The starting design is a 67-residue minibinder with four helices, set against a tRNA-uridine aminocarboxypropyltransferase from Gammaproteobacteria. Every structure and outcome here is a prediction, with no binding measurement behind it.

Target sequence: MPDNTSSSSMNTTDQSRDNTKRRVCQHCLKPEKACICRFFTDIDNEMPVVILQHPTEVKQSKASVPLLSGSLKHSTVIVGENFDQSAQFNDILQTYGDKVRLLYPGESATIIDENYRKHLDGEDLTEYCLVLLDGTWKKVYRMFMLSTCLRELSMVALPQGFVSQYQIRKTRKDNAFSTLEACGYALSLLEGSSEKYQPLLASFADFNQFHQRFVPTHK

Starting binder sequence: NKEEMEELLEYILNLYRFGNGEKAREIFKSFSEEDKKEFEEVFRELIKELGPSESFYDRFMSILKKR

This is the structural model for those sequences.
């Protein structure tokens, strides 16, 4: 297996009209040599997930969203910055109504603690939708401020200090957390099932090691 | 320098965003007084750039300074 993948297509003489020269995995759509499907965990999440991804994150070689969306049975990725005019996102809002929950620590956000989980007892979680924002803090804040439809959603936030129980290994040069980790923790809390999402988090650790070993040669 | 402080601000903000506010507080409290002042200046500049969110700045700084 190649070390650390941080690939991008170079400025190439590759002819897109010919397109037979580049082999991609039909499943994850990465080049075959950088295929990440082996990291996918087949998790039947109860609460459907929608990932709103900043456009600048789409081509990042270390992006966790492809692993997350490939691992969850019920997920959708929508790329954009302003979601007020996204037909796809508006359809989701229409489908789930007042059972949409935005994972964002706004002032009015409800903490996903044991009391919150108990309020979900007896609810059909398949009727809910968890929305995530993918990007740096600045980009995510911008998406939130540009999108009236996001600011009108019921918001939930991870409990402060919760992460210390999961012993996440992060350095200052890496992201503090990824969208995948936030999703795994949120679903664990919302569904009351931390063991169900452990394979996702373990696979993410392996995924990160795979990328740390690969030296990028792109521009 | 300012670039390093901007990266550190992003890291600290994401720690809080993803439920690890205790670590964010630890890091902030480990700053020298000079670095705390620079952090606050850089954070104020970022908030001004992104638009009015004075309550977020105050709320977040209160979290970092707690205790």

Helix 1 lies across the target, with binder E10, L13 and N14 against target W137, and binder R17 hydrogen-bonded to the backbone of target L133 and G135. Helix 3 meets target K138 and Y141, and helix 4 reaches target E107. Throughout, residues numbered above 100 are the target's and the rest are the binder's.

## Positions 14 and 17

What happens when N14→F and R17→I make helix 1 more hydrophobic? Predicted affinity is far lower, and the binder can no longer be placed reliably. Isoleucine cannot supply arginine's hydrogen bonds to target L133 and G135, and phenylalanine may crowd W137, where N14 rests. Either could be responsible.

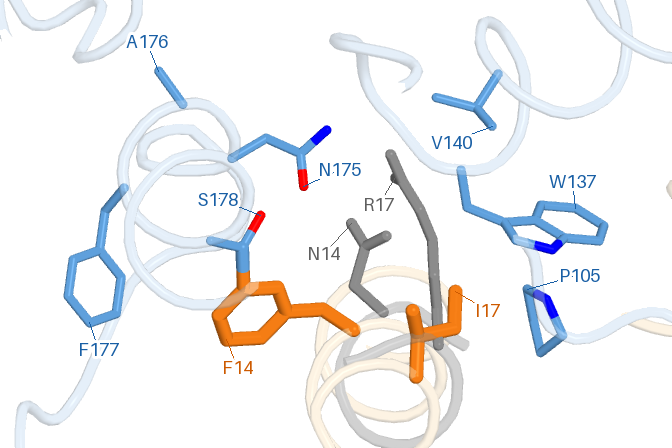
R17→I and N14→F near target P105, W137 and F177, with old side chains gray, new ones orange and target residues blue. Each close-up shows one of several predicted models, with close polar atoms joined by dashes; the discussion ignores those that don't recur across predictions.

## Positions 16 and 59

How does the design respond to Y16→L with R59→M? The prediction is essentially unchanged, and the starting design stays. Leucine gives up tyrosine's contacts with target P105 and Q160. Methionine loses a hydrogen bond to the P105 backbone but lies against G106 and E107. New packing by binder R17 and F56 may offset the losses.

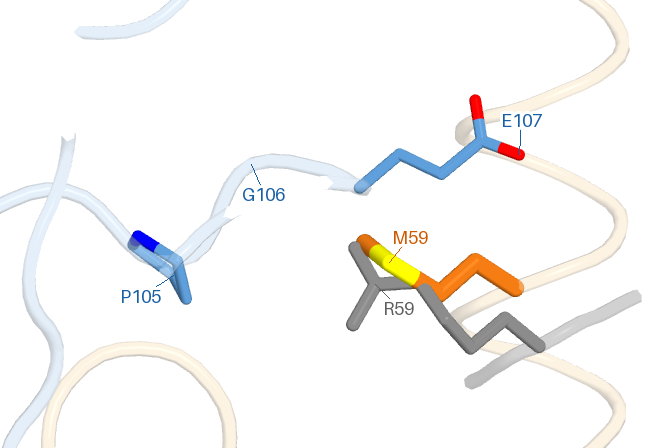
R59→M beside target P105, G106 and E107.

## Position 11

What does removing a ring through Y11→A do? The modelled interface improves, and this variant becomes the current lead. Tyrosine leans on target R172, whereas alanine only grazes N175. Elsewhere, binder R17 gains packing against W137, and R59 trades its P105 hydrogen bond for a salt bridge to E107. The smaller side chain may let the binder settle more comfortably.

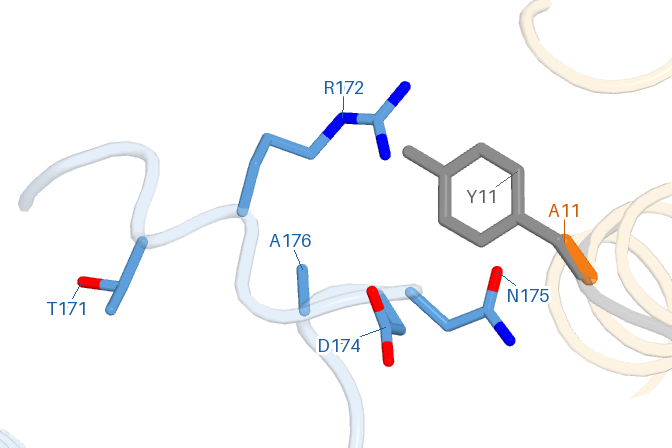
Y11→A near target R172, D174 and N175.

## Positions 18 and 53

How do F18→E and S53→Y fare together? They come out far behind in the prediction. In the current lead, F18 nestles against target F177 and A182. Glutamate forms a salt bridge to R169 but also sits near E181, where like charges may repel. Y53 spreads over target Y141, F144 and M145, yet the binder shifts and its E49 and R59 salt bridges disappear.

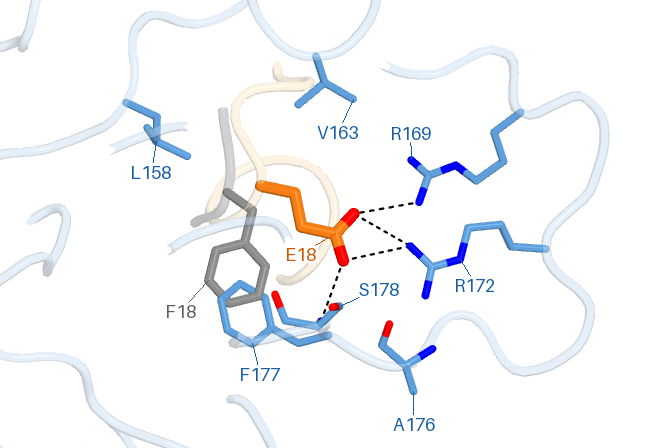
F18→E among target R169, F177 and S178.

## Positions 10 and 18

What if E10→F accompanies F18→L? The modelled interface deteriorates sharply. Leucine keeps the contacts with target F177 and A182. F10 touches W137 and K138, but its ring cannot reproduce glutamate's hydrogen bond to the W137 backbone, a plausible cost.

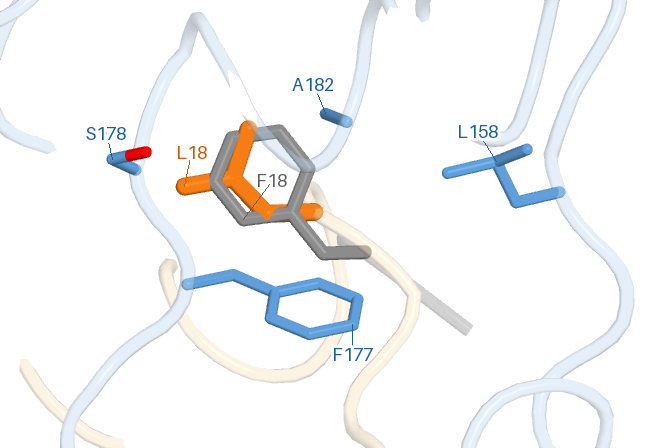
F18→L beside target F177, S178 and A182.

## Positions 13, 50 and 56

Where do the hydrophobic swaps L13→M, L50→A and F56→M leave the design? Predicted affinity is lower. M13 stays on target W137, but M56 leaves that ring for Y141, and A50 exchanges K138 for R142. The binder also shifts, so looser packing around W137 and K138 is only one possible cause.

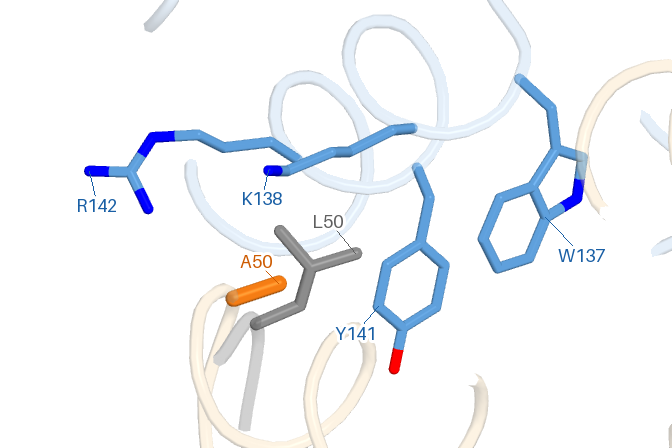
L50→A near target K138, Y141 and R142.

## Position 50

What does L50→E do on its own? It falls far behind in the prediction. Glutamate keeps target Y141 and gains a salt bridge to R142, but leucine's packing against K138 goes, as do the salt bridges of binder E49 and R59. This spot appears to prefer a sizeable nonpolar side chain to a new charge pair.

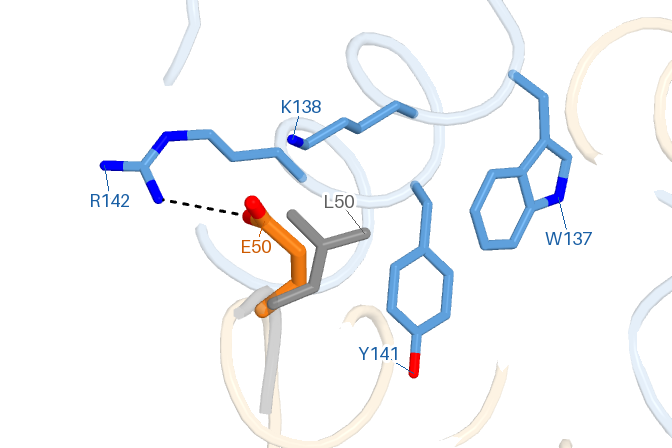
L50→E with target K138, Y141 and R142.

## Positions 17, 23 and 59

What follows from R17→G, K23→R and R59→M? Predicted affinity is much lower, with no dependable bound arrangement. Glycine removes a side chain that touches target P105, W137 and V140 and bonds to L133 and G135. That is the likeliest cause, though methionine also forfeits the E107 salt bridge. Binder K23 has no stable contact to lose.

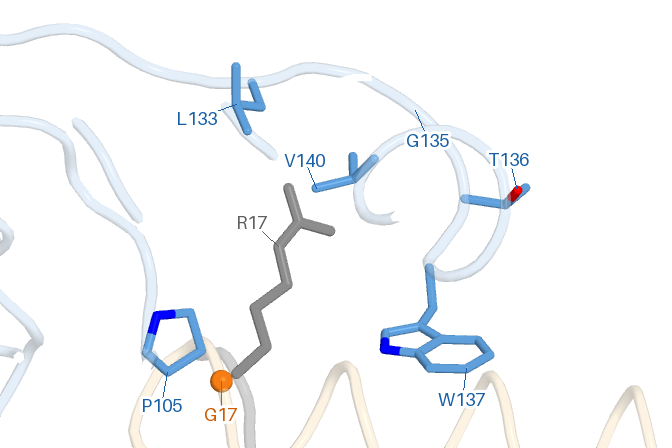
R17→G among target P105, L133, G135 and W137.

## Positions 10, 17 and 50

How does the binder take E10→P, R17→P and L50→I? The modelled interface deteriorates severely, and no placement is trustworthy. Proline lacks the backbone NH that a helix uses for hydrogen bonding, so helix 1 may distort. The prolines also replace side chains that bond to the target's backbone. The effect of I50 cannot be separated out.

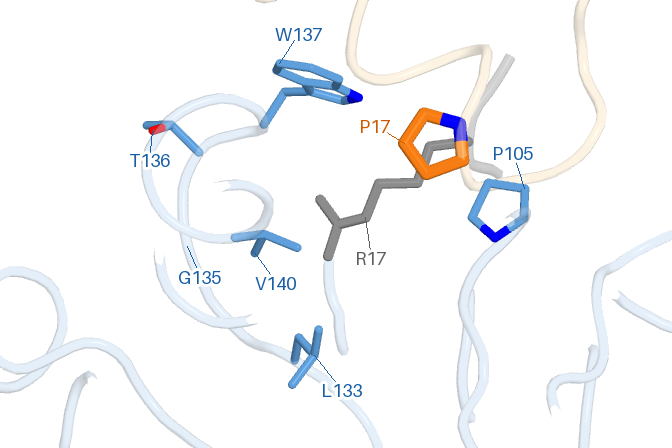
R17→P, with the variant laid onto the earlier design's pose, near target L133, G135 and W137.

## Positions 13 and 19

What comes of pairing L13→M with G19→A? This variant comes out far behind in the prediction. M13 still meets target W137, while A19 keeps the backbone bond to G161 and adds contacts with L158 and F162. However, binder R17 and F56 both lose W137. Glycine allows turns that alanine resists, so loop strain is a possibility.

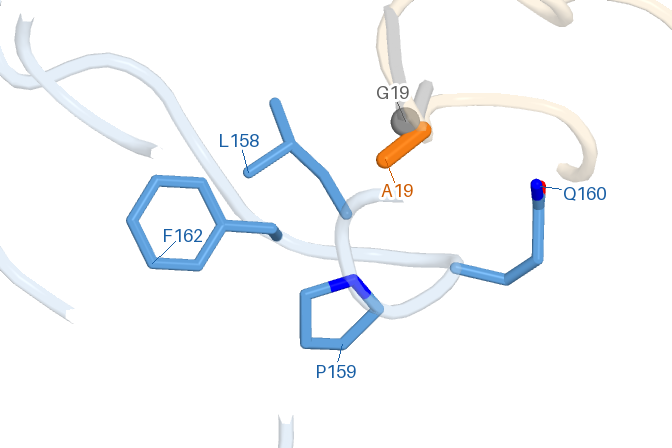
G19→A beside target L158, Q160 and F162.

## Positions 10 and 18 again

And if F18→L comes with E10→D? Predicted affinity is much higher, and both mutations join the current lead. Aspartate hydrogen-bonds to the backbone of target K138 as well as W137, binder N14 gains a bond to G135, and L18 retains F177 and A182. This variant differs from the E10→F one only at position 10, so aspartate clearly suits the prediction better than phenylalanine. Leucine's own contribution remains unknown.

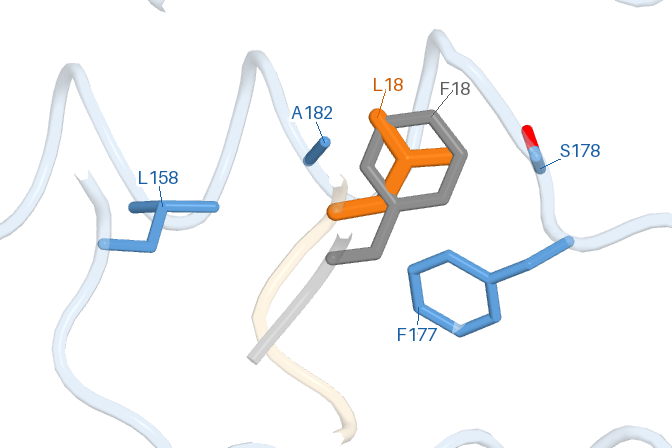
F18→L among target L158, F177 and A182.

## Positions 7, 16 and 49

What is the effect of E7→S, Y16→T and E49→M? The modelled interface deteriorates greatly. T16 keeps the backbone bond to target Q160 but lacks the ring that lies against P105 and Q160. The glutamates only brush target K173 and K138, though their charge may help. Since an earlier variant tolerates Y16→L, ring loss alone is a doubtful explanation.

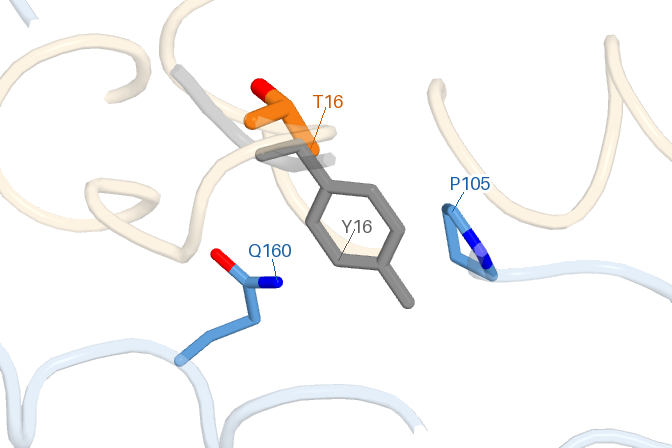
Y16→T beside target P105 and Q160.

## Position 59

How does R59→L perform alone? Predicted affinity drops steeply. Leucine touches target E107 but cannot form arginine's salt bridge. The binder shifts, and its D10 and N14 lose their bonds to the K138 and G135 backbone. Given that methionine is tolerated here in an earlier variant, the shift may matter more than the charge itself.

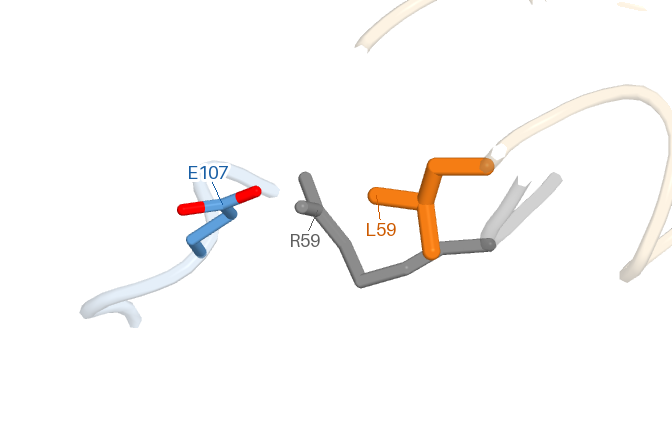
R59→L next to target E107.

## Positions 52 and 53

What do two loop tyrosines, P52→Y and S53→Y, bring? The pair comes out far behind in the prediction. Y52 keeps proline's partner, target Y141, and adds a hydrogen bond to W137, while Y53 bonds to the E107 backbone. These added contacts do not explain the result.

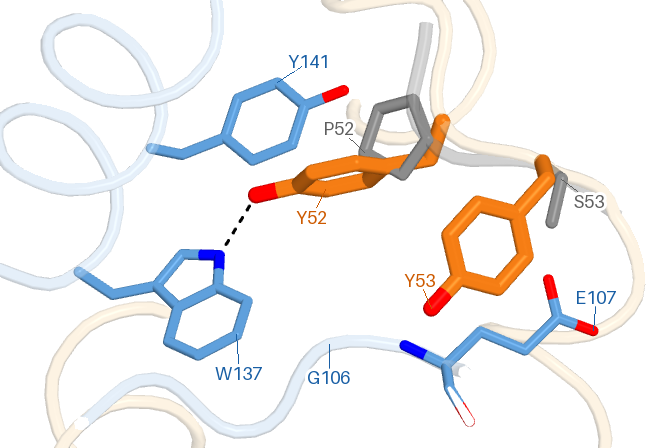
P52→Y and S53→Y near target E107, W137 and Y141.

## Positions 11, 37 and 59

How do A11→K, K37→A and R59→K compare with the current lead? They come out ahead in the prediction, and all three are carried forward. K11 lightly touches target D174, A37 makes no lasting contact, and K59 only skims E107 in place of a salt bridge. Binder E49 regains its salt bridge to K138. Lysines near acidic target residues may help, but no single mutation can be credited.

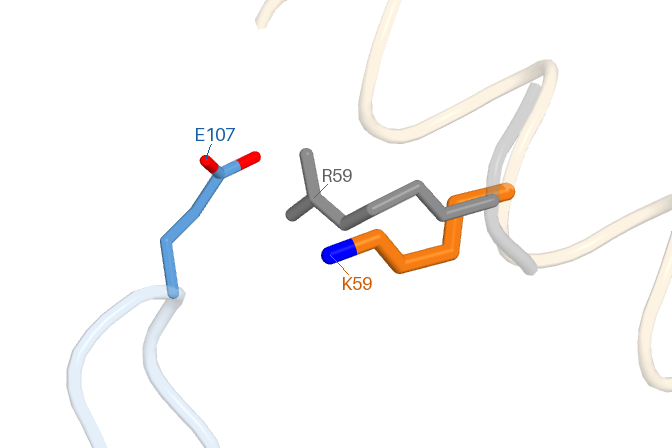
R59→K next to target E107.

## Position 55

What does the polar swap S55→N change? Predicted affinity is far lower. Serine and asparagine both just graze target E107, and binder N20 loses its backbone bond to Q160. So small a change in contacts hardly accounts for the drop.

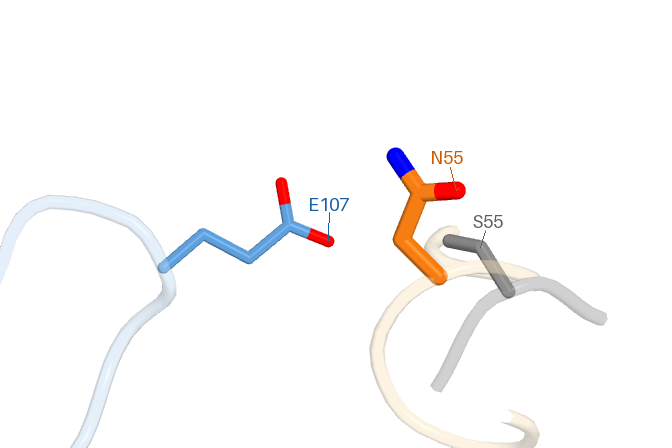
S55→N near target E107.

## Position 22

What happens when E22→D shortens an acidic side chain? The prediction holds about level, and the current lead stays. Both residues rest against target G161, a contact that apparently does not need the extra length.

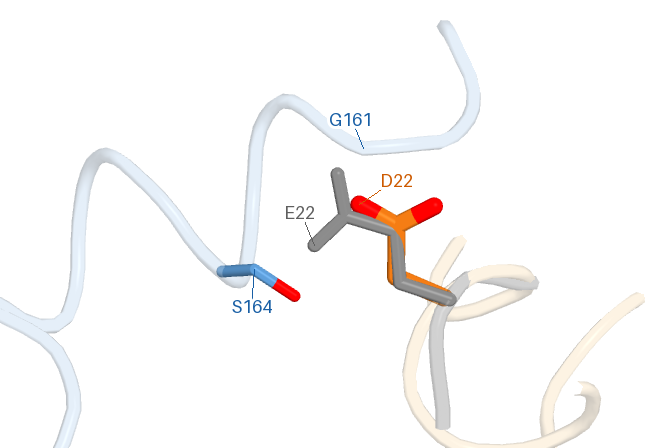
E22→D beside target G161 and S164.

## Positions 10 and 56

How do D10→Q and F56→V turn out? The modelled interface deteriorates markedly. Glutamine bonds to target T136 and the K138 backbone but loses the bond to W137. Valine gives up phenylalanine's packing on W137 and scarcely reaches Y141. Both mutations may loosen the hold on that tryptophan.

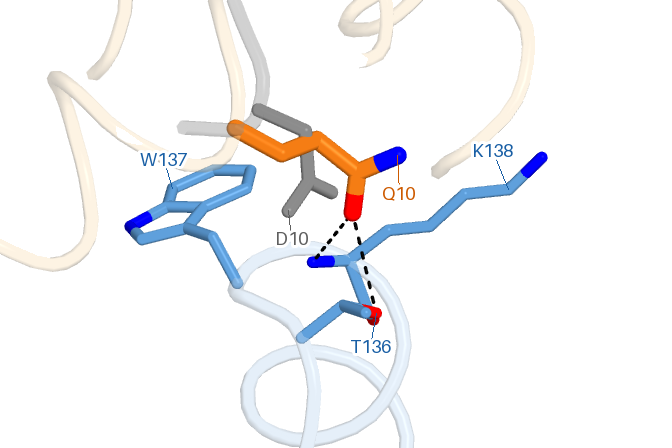
D10→Q with target T136, W137 and K138.

## What the predictions favor

The overall best design carries E10→D, Y11→K, F18→L, K37→A and R59→K, and its predicted affinity is far higher than that of the start.

Final binder sequence: NKEEMEELLDKILNLYRLGNGEKAREIFKSFSEEDKAEFEEVFRELIKELGPSESFYDKFMSILKKR

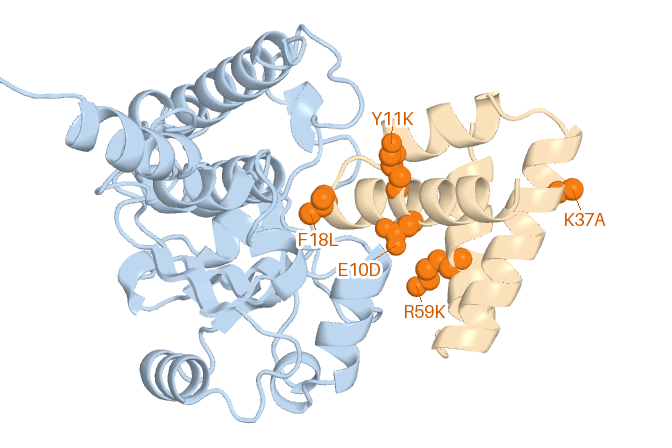
The whole final complex, with the target pale blue, the binder pale orange and side chains that differ from the start as orange spheres.

The predictions favor a binder that surrounds target W137 and hydrogen-bonds to the backbone nearby. Binder D10, N14 and R17 supply those bonds, while hydrophobic L13, L46 and F56 lie against the tryptophan. They also favor nonpolar side chains at position 18, facing target F177 and A182, and at position 50, facing K138 and Y141. At the edges, the best design has lysines at 11 and 59 near target acids, and E49 paired with target K138.

The clearest things to avoid are glutamate at 50, asparagine at 55 and leucine at 59, each of which sharply lowers predicted affinity alone. Combined mutations also argue, less directly, against replacing R17 or G19, putting proline in helix 1, placing a ring at 10 or an acid at 18, and adding bulk at 52 and 53.